# Lecture Notes: A 67-Residue Minibinder Against an Alphaproteobacterial Transporter

The target is a transporter protein from Alphaproteobacteria; the sequence may cover only one of its domains.

Target sequence: MGGITTPALMVLGHSGVGNSLISSADRLVGTTNTAKDLLGITKSRRRKSERRVLEAEEAADNADLAARQAADLDDLQQRNARTAARIQAQSEIDERRRRRDLRQETGSLRASLGAQGISSADGSGEAVILGRERAAAEARDDAARLDALKLAGLSEEETALKRRNLLDLTRQQERQRLERLARGL

Starting binder sequence: GDEEKQALKAKMIKEFNPMLDRSEAELKRLAELFAASSDDKVTDEVEEKTLQIAKDLVKAFTAILAV

Every structure and every outcome below is computed, not measured, so read each effect on binding as a prediction from modelled complexes.

## E48K and V58P

Per the model, E48K plus V58P probably does not alter affinity for the target, and the incumbent stays. Both positions lie on the binder's helix 2. E48 forms a salt bridge with the target's R52, and K48 has no steady partner. V58 rests against the target's A63, whereas P58 leans on L28 and T32 instead. The new nonpolar contacts may offset the lost charge pair, but the two mutations are not tested apart.

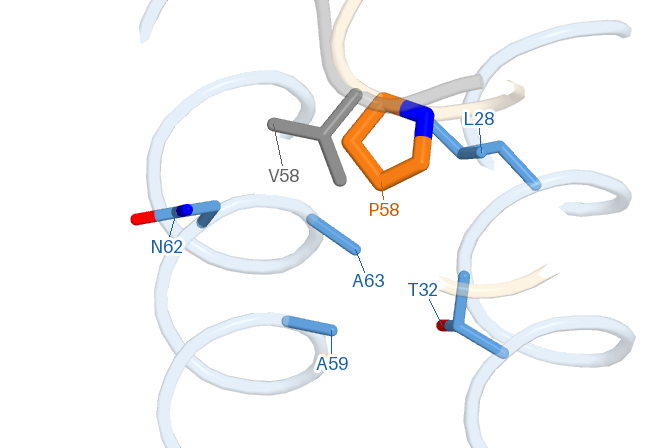
Close-up of V58P, with the old side chain in gray, the new one in orange and the target's residues, including L28, T32 and A63, in blue. Here and below, any dashes link polar atoms that lie close in one sampled model; only those that persist from model to model count as bonds in the text.

## K9R and F61L

The K9R, F61L mutant's affinity for the target is estimated to be lower than that of the incumbent, which is kept. On helix 1, R9 sits near the target's K162 just as K9 does, like charge beside like charge. On helix 2, F61 reaches six target residues: L21, S24, A25, L28, A66 and A70. L61 holds only A25, L28 and A66. The likely reason is size: leucine is smaller than phenylalanine and fills less of this pocket.

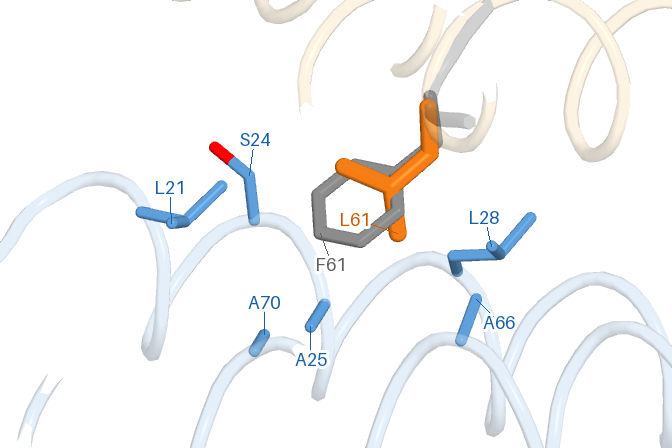
Close-up of F61L beside the target's L21, S24, A25, L28, A66 and A70.

## E47P and L65F

The mutant carrying E47P and L65F is predicted to bind less strongly, so the incumbent remains. E47, on helix 2, has salt bridges to the target's R46 and R52 and hydrogen bonds to T42 and S49; P47 retains only a contact with T42. Near the end of the same helix, L65 nestles against L21, A66 and A70, while F65 touches just Q69. Proline cannot replace glutamate's charge, which may contribute, though both positions lose contacts and the blame cannot be divided.

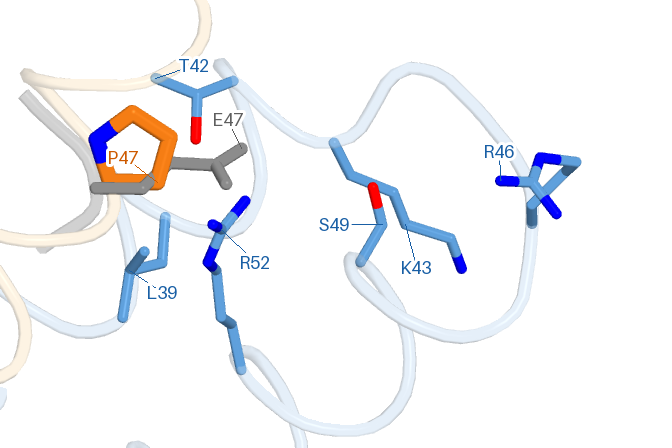
Close-up of E47P near the target's L39, T42, R46, S49 and R52.

## E24R and E45D

E24R with E45D likely makes the binder, relative to the incumbent, a tighter binder in the model's ranking, and this mutant becomes the new incumbent. E24, on helix 1, pairs with the target's R27 and hydrogen-bonds to T31. R24 gives up that salt bridge, keeps the hydrogen bond and also lies against T31. Position 45, on helix 2, has no steady target contact as either E or D. The contacts do not explain the gain; losing a salt bridge would suggest the opposite.

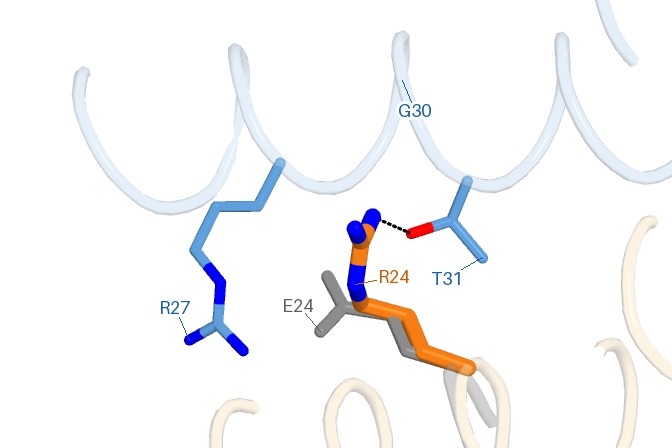
Close-up of E24R beside the target's R27, G30 and T31.

## V46I and T50Y

Computed V46I plus T50Y vs. the incumbent; outcome flat for binding, so nothing is carried forward. Both side chains are on helix 2. V46 sits against the target's L38, a contact that I46 does not hold steadily. T50 touches A35, L38 and L39; Y50 keeps the two leucines and trades A35 for T42. The larger tyrosine still finds nonpolar neighbors, which may balance the loss at position 46.

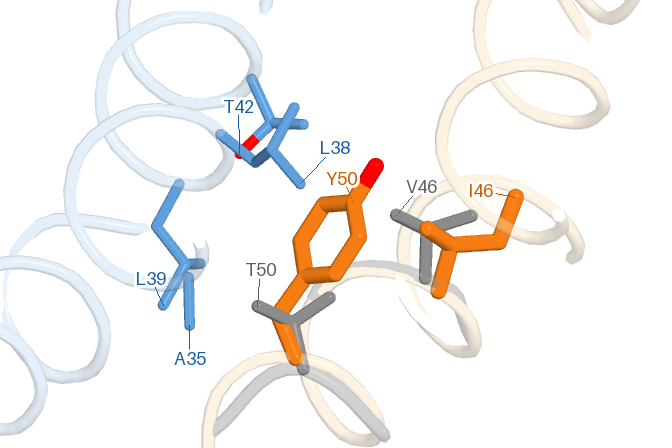
Close-up of T50Y and V46I near the target's A35, L38, L39 and T42.

## D44E and L57E

The pair D44E and L57E is predicted to be unfavorable for binding, and the incumbent stands. On helix 2, D44 forms salt bridges with the target's R46, K48 and R52. E44 has the same charge but pairs only with R52, while resting against R46. Further along, L57 and E57 both touch T31. Fewer charge pairs at position 44 may be part of the cost, as may the new charge at position 57, where a nonpolar side chain used to be.

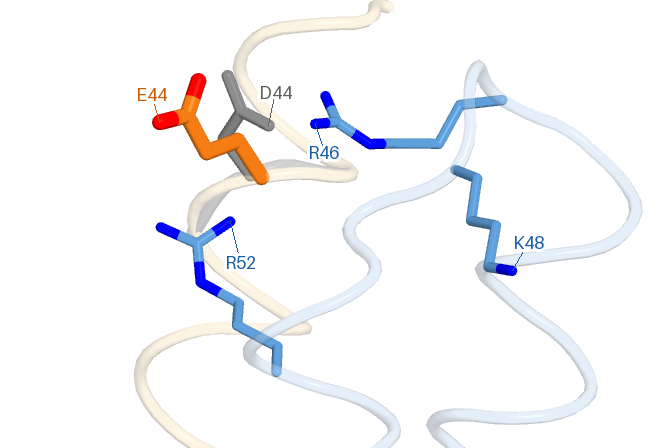
Close-up of D44E near the target's R46, K48 and R52.

## F16H and F34L

Per the model, F16H plus F34L probably lowers affinity for the target, and by a large margin; the incumbent is unchanged. Both positions are on helix 1. F16 lies against the target's S24, and H16 makes only a marginal contact there. L34 still covers I41, T42 and R45, as F34 does, and its backbone gains a hydrogen bond to R45. Histidine is more polar than phenylalanine and may suit position 16 poorly, but the joint test cannot clear F34L.

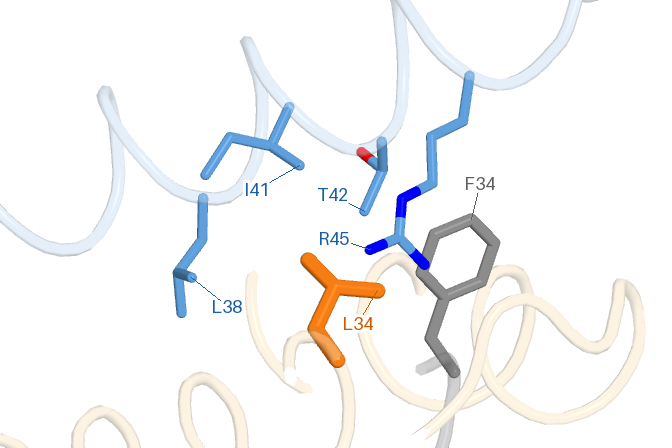
Close-up of F34L beside the target's L38, I41, T42 and R45.

## K14E

The K14E mutant's affinity for the target is estimated to be higher than that of the incumbent, so K14E is carried forward in a new incumbent. This is a single mutation, so the predicted gain belongs to it alone. Position 14 is on helix 1, and neither K14 nor E14 has a steady contact with the target. The only other change is a lost contact between the binder's L51 and the target's L39, which cannot account for an improvement. The contacts leave this result unexplained.

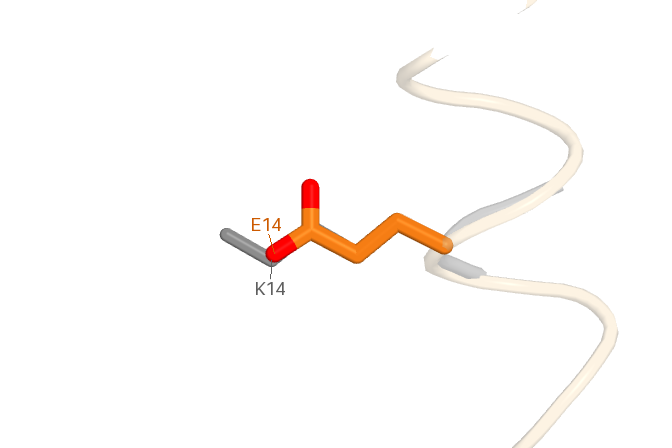
Close-up of K14E, with no target residue close enough to be drawn.

## K55M

The K55M mutant is predicted to bind less strongly, and the incumbent stays in place. K55, on helix 2, faces the target's E55, which happens to share its number. The binder's lysine both lies against that glutamate and forms a salt bridge with it; M55 makes no steady contact at all. Here the inference is unusually clean, because nothing else is mutated: uncharged methionine cannot pair with the target's negative charge.

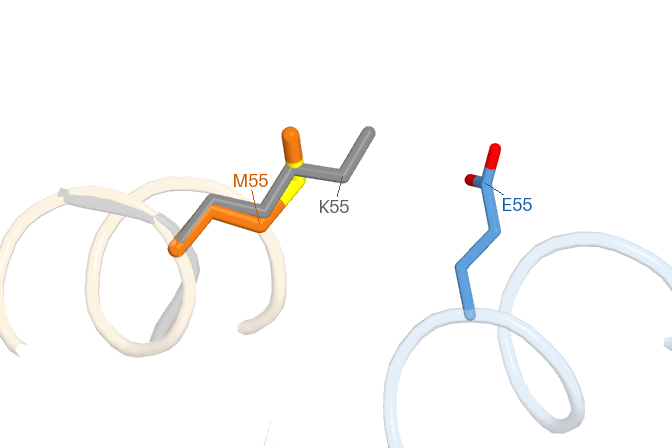
Close-up of K55M facing the target's E55.

## I13V

I13V likely makes the binder, relative to the incumbent, neither tighter nor looser, according to the model, and it is not adopted. On helix 1, I13 rests on the target's S20 and L21. V13 keeps S20 but lets go of L21. Valine is slightly smaller than isoleucine and just as nonpolar, which probably explains why the swap is tolerated.

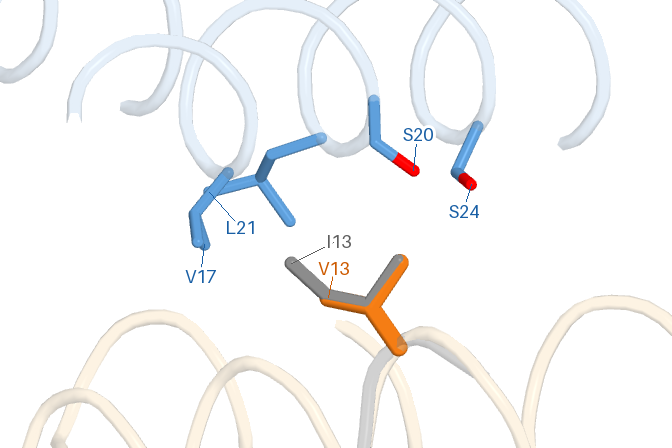
Close-up of I13V near the target's V17, S20, L21 and S24.

## L51F and F61M

Computed L51F plus F61M vs. the incumbent; outcome strongly negative for binding, and the incumbent holds. On helix 2, L51 touches the target's R52, E55 and A56, but F51 keeps only E55. M61 retains L21, S24, A25 and L28 from F61's set and loses A66 and A70. Methionine is nonpolar but not aromatic, so it may be an incomplete substitute at position 61. How much of the large predicted drop comes from L51F is unknown.

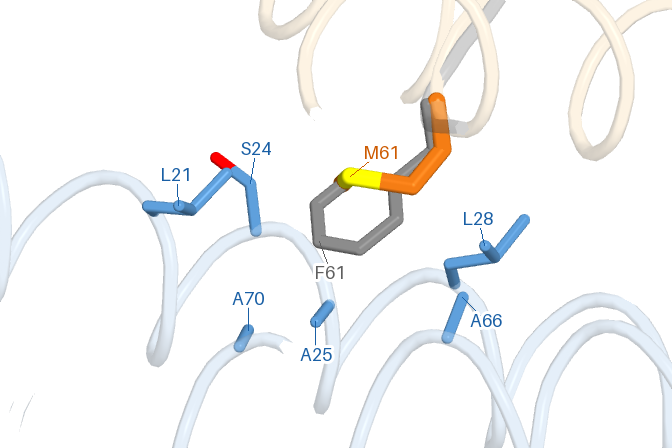
Close-up of F61M beside the target's L21, S24, A25, L28, A66 and A70.

## L65S and A66D

The pair L65S and A66D is predicted to be unfavorable for binding, so the incumbent is retained. These neighbors sit at the end of helix 2. L65 lies snugly against the target's L21, A66 and A70; S65 has only faint contact with L21, A70 and L73. The binder's A66 is marginal to the interface, near K162, and D66 is equally marginal, near K162 and L166. Small, polar serine probably cannot replace leucine's nonpolar contacts, although A66D may add to the loss.

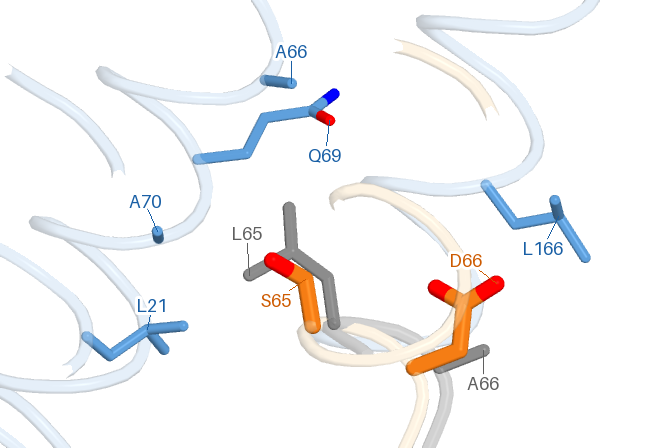
Close-up of L65S and A66D near the target's L21, A66, Q69, A70 and L166.

## R24K and E47H

Per the model, R24K plus E47H probably lowers affinity for the target, again by a large margin, and the incumbent stays. On helix 1, K24 still touches the target's T31 but lacks R24's hydrogen bond to it. On helix 2, H47 keeps L39 and T42, including a hydrogen bond to T42, but loses E47's salt bridges with R46 and R52 and its hydrogen bond to S49. Lost polar contacts at both positions may contribute, and their shares cannot be separated.

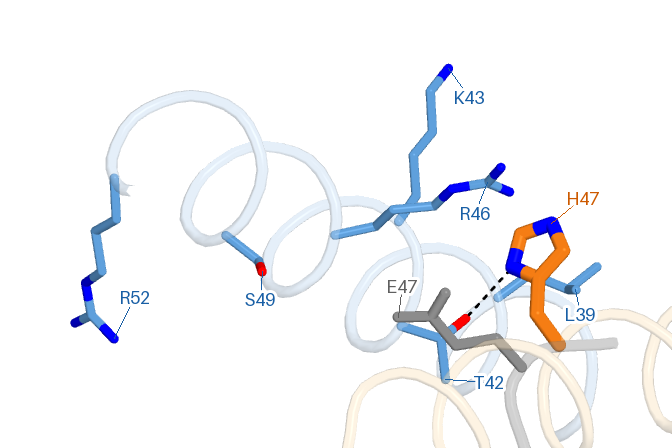
Close-up of E47H beside the target's L39, T42, R46, S49 and R52.

## L27F and L65V

The L27F, L65V mutant's affinity for the target is estimated to be close to that of the incumbent, which is kept. On helix 1, L27 sits against the target's T34 and A35, and F27 adds T31. On helix 2, V65 keeps A70, loses L21 and A66, and picks up Q69. Both replacements remain nonpolar, which may be why the model sees little change, though one effect could also be masking the other.

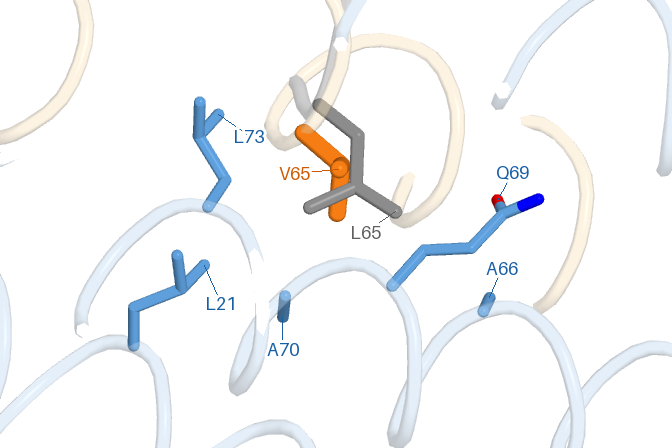
Close-up of L65V near the target's L21, A66, Q69, A70 and L73.

## V46T and K55E

The mutant with V46T and K55E is predicted to bind much less strongly, and the incumbent is untouched. On helix 2, V46 grazes the target's L38 and T42, and T46 rests on L38, so little changes there. At position 55 the charge is reversed: K55 pairs with the target's E55, but E55 on the binder brings a second negative charge close to it. Repulsion between like charges is the likeliest reason, in line with the loss predicted for K55M alone.

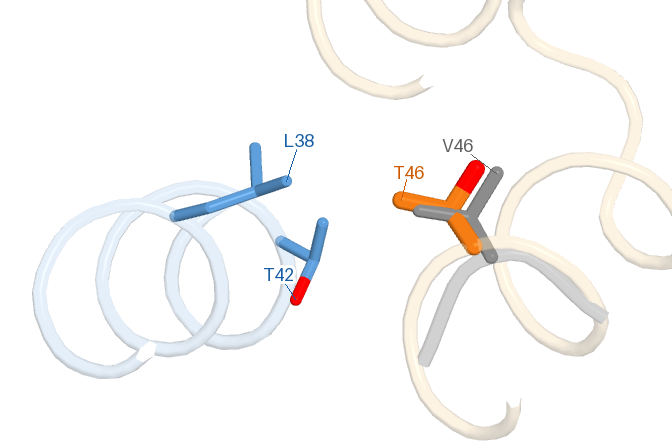
Close-up of V46T near the target's L38 and T42.

## F61N and I64Y

F61N with I64Y likely makes the binder, relative to the incumbent, a far looser binder in the model's estimate, so the incumbent remains. On helix 2, F61's six target contacts shrink to one, with L28, when N61 takes its place. I64 has a slight contact with L21 that Y64 lacks. The binder's whole placement also shifts, so individual contacts are harder to compare. Still, polar asparagine is probably a poor match for this largely nonpolar pocket.

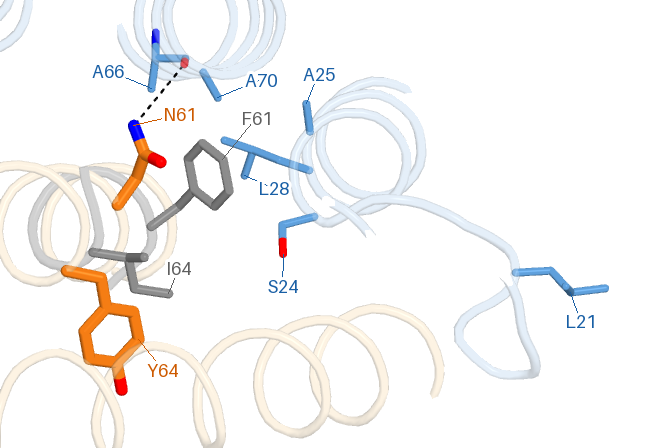
Close-up of F61N and I64Y beside the target's L21, S24, A25, L28, A66 and A70.

## T43D

Computed T43D vs. the incumbent; outcome negative for binding, and the incumbent stays. On helix 2, T43 rests on the target's R46. D43 gives up that contact and forms a salt bridge with R45 instead. An acid beside a basic patch looks sensible on paper, and this mutation is tested alone, yet the model disfavors it. The contacts do not explain why, a useful reminder that a new salt bridge does not guarantee a predicted gain.

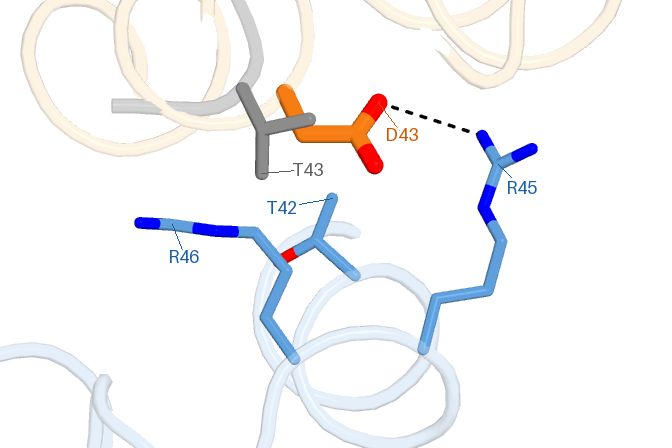
Close-up of T43D near the target's T42, R45 and R46.

## Q6L and E47S

The pair Q6L and E47S is predicted to be favorable for binding, and this mutant becomes the incumbent. On helix 1, Q6 only grazes the target's V17 and Q77, whereas L6 settles against G13, H14 and V17. Nearby, the binder's E3 gains T5 and M10, and K9 gains a hydrogen bond to Q77. On helix 2, S47 loses E47's salt bridges but touches T42 and hydrogen-bonds to R52. The added nonpolar contact at position 6 may outweigh those losses, though the mutations are not separated.

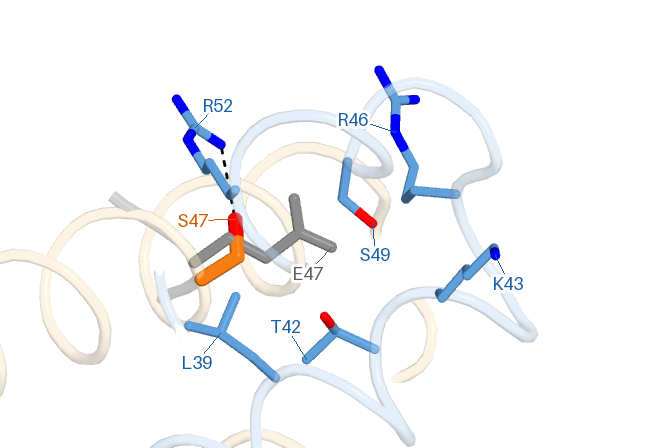
Close-up of E47S near the target's L39, T42, R46, S49 and R52.

## The best design overall

The last incumbent is the best design overall. It carries Q6L, K14E, E24R, E45D and E47S, and its predicted affinity is far higher than that of the starting binder.

Final binder sequence: GDEEKLALKAKMIEEFNPMLDRSRAELKRLAELFAASSDDKVTDDVSEKTLQIAKDLVKAFTAILAV

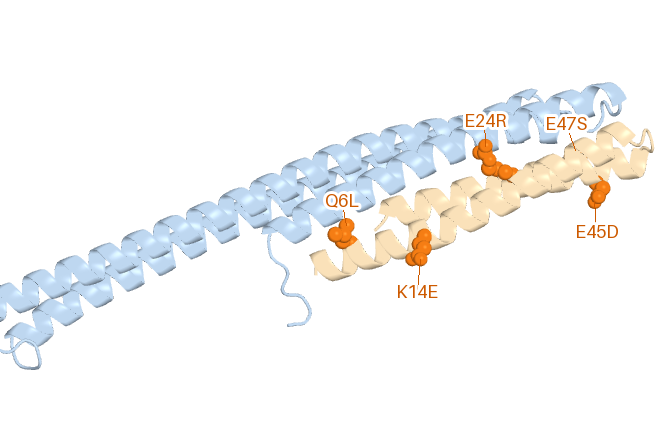
The whole final complex, with the target in pale blue, the binder in pale orange and the side chains that differ from the start as orange spheres.

## What this target wants from a binder

The predictions favor a two-helix binder that places nonpolar side chains along the target's helices and matches charge at selected points. The clearest nonpolar anchor is F61, which meets L21, S24, A25, L28, A66 and A70. Leucine, methionine and asparagine there all appear in mutants predicted to be weaker, each with a second mutation, so keeping the large aromatic ring is the safer choice. Position 65 seems to want a modest nonpolar side chain: valine appears in a neutral pair, while phenylalanine and serine appear in losing ones.

On helix 1, position 13 accepts either isoleucine or valine in the model, and leucine at position 6 extends the nonpolar contact toward G13, H14 and V17. F16 is best left alone, since histidine there is part of a large predicted loss, albeit shared with F34L.

For charge, the firmest lesson is K55. The predictions favor a positive side chain opposite the target's E55: methionine alone weakens predicted binding, and glutamate appears in a pair predicted to be much weaker. The binder's D21, D40 and D44 face the target's arginines R27 and R46, and the predictions give no reason to change them. More acid is not automatically better, however, as T43D shows.

Position 47 resists a simple rule. Serine sits in a winning pair, while proline and histidine sit in losing ones, so the original glutamate's salt bridges do not seem essential. Arginine at position 24 arrives with a predicted gain, and replacing it with lysine coincides with a large predicted loss, but neither change is isolated. Finally, K14E is predicted to help on its own without touching the target, so residues outside the visible contacts deserve testing too.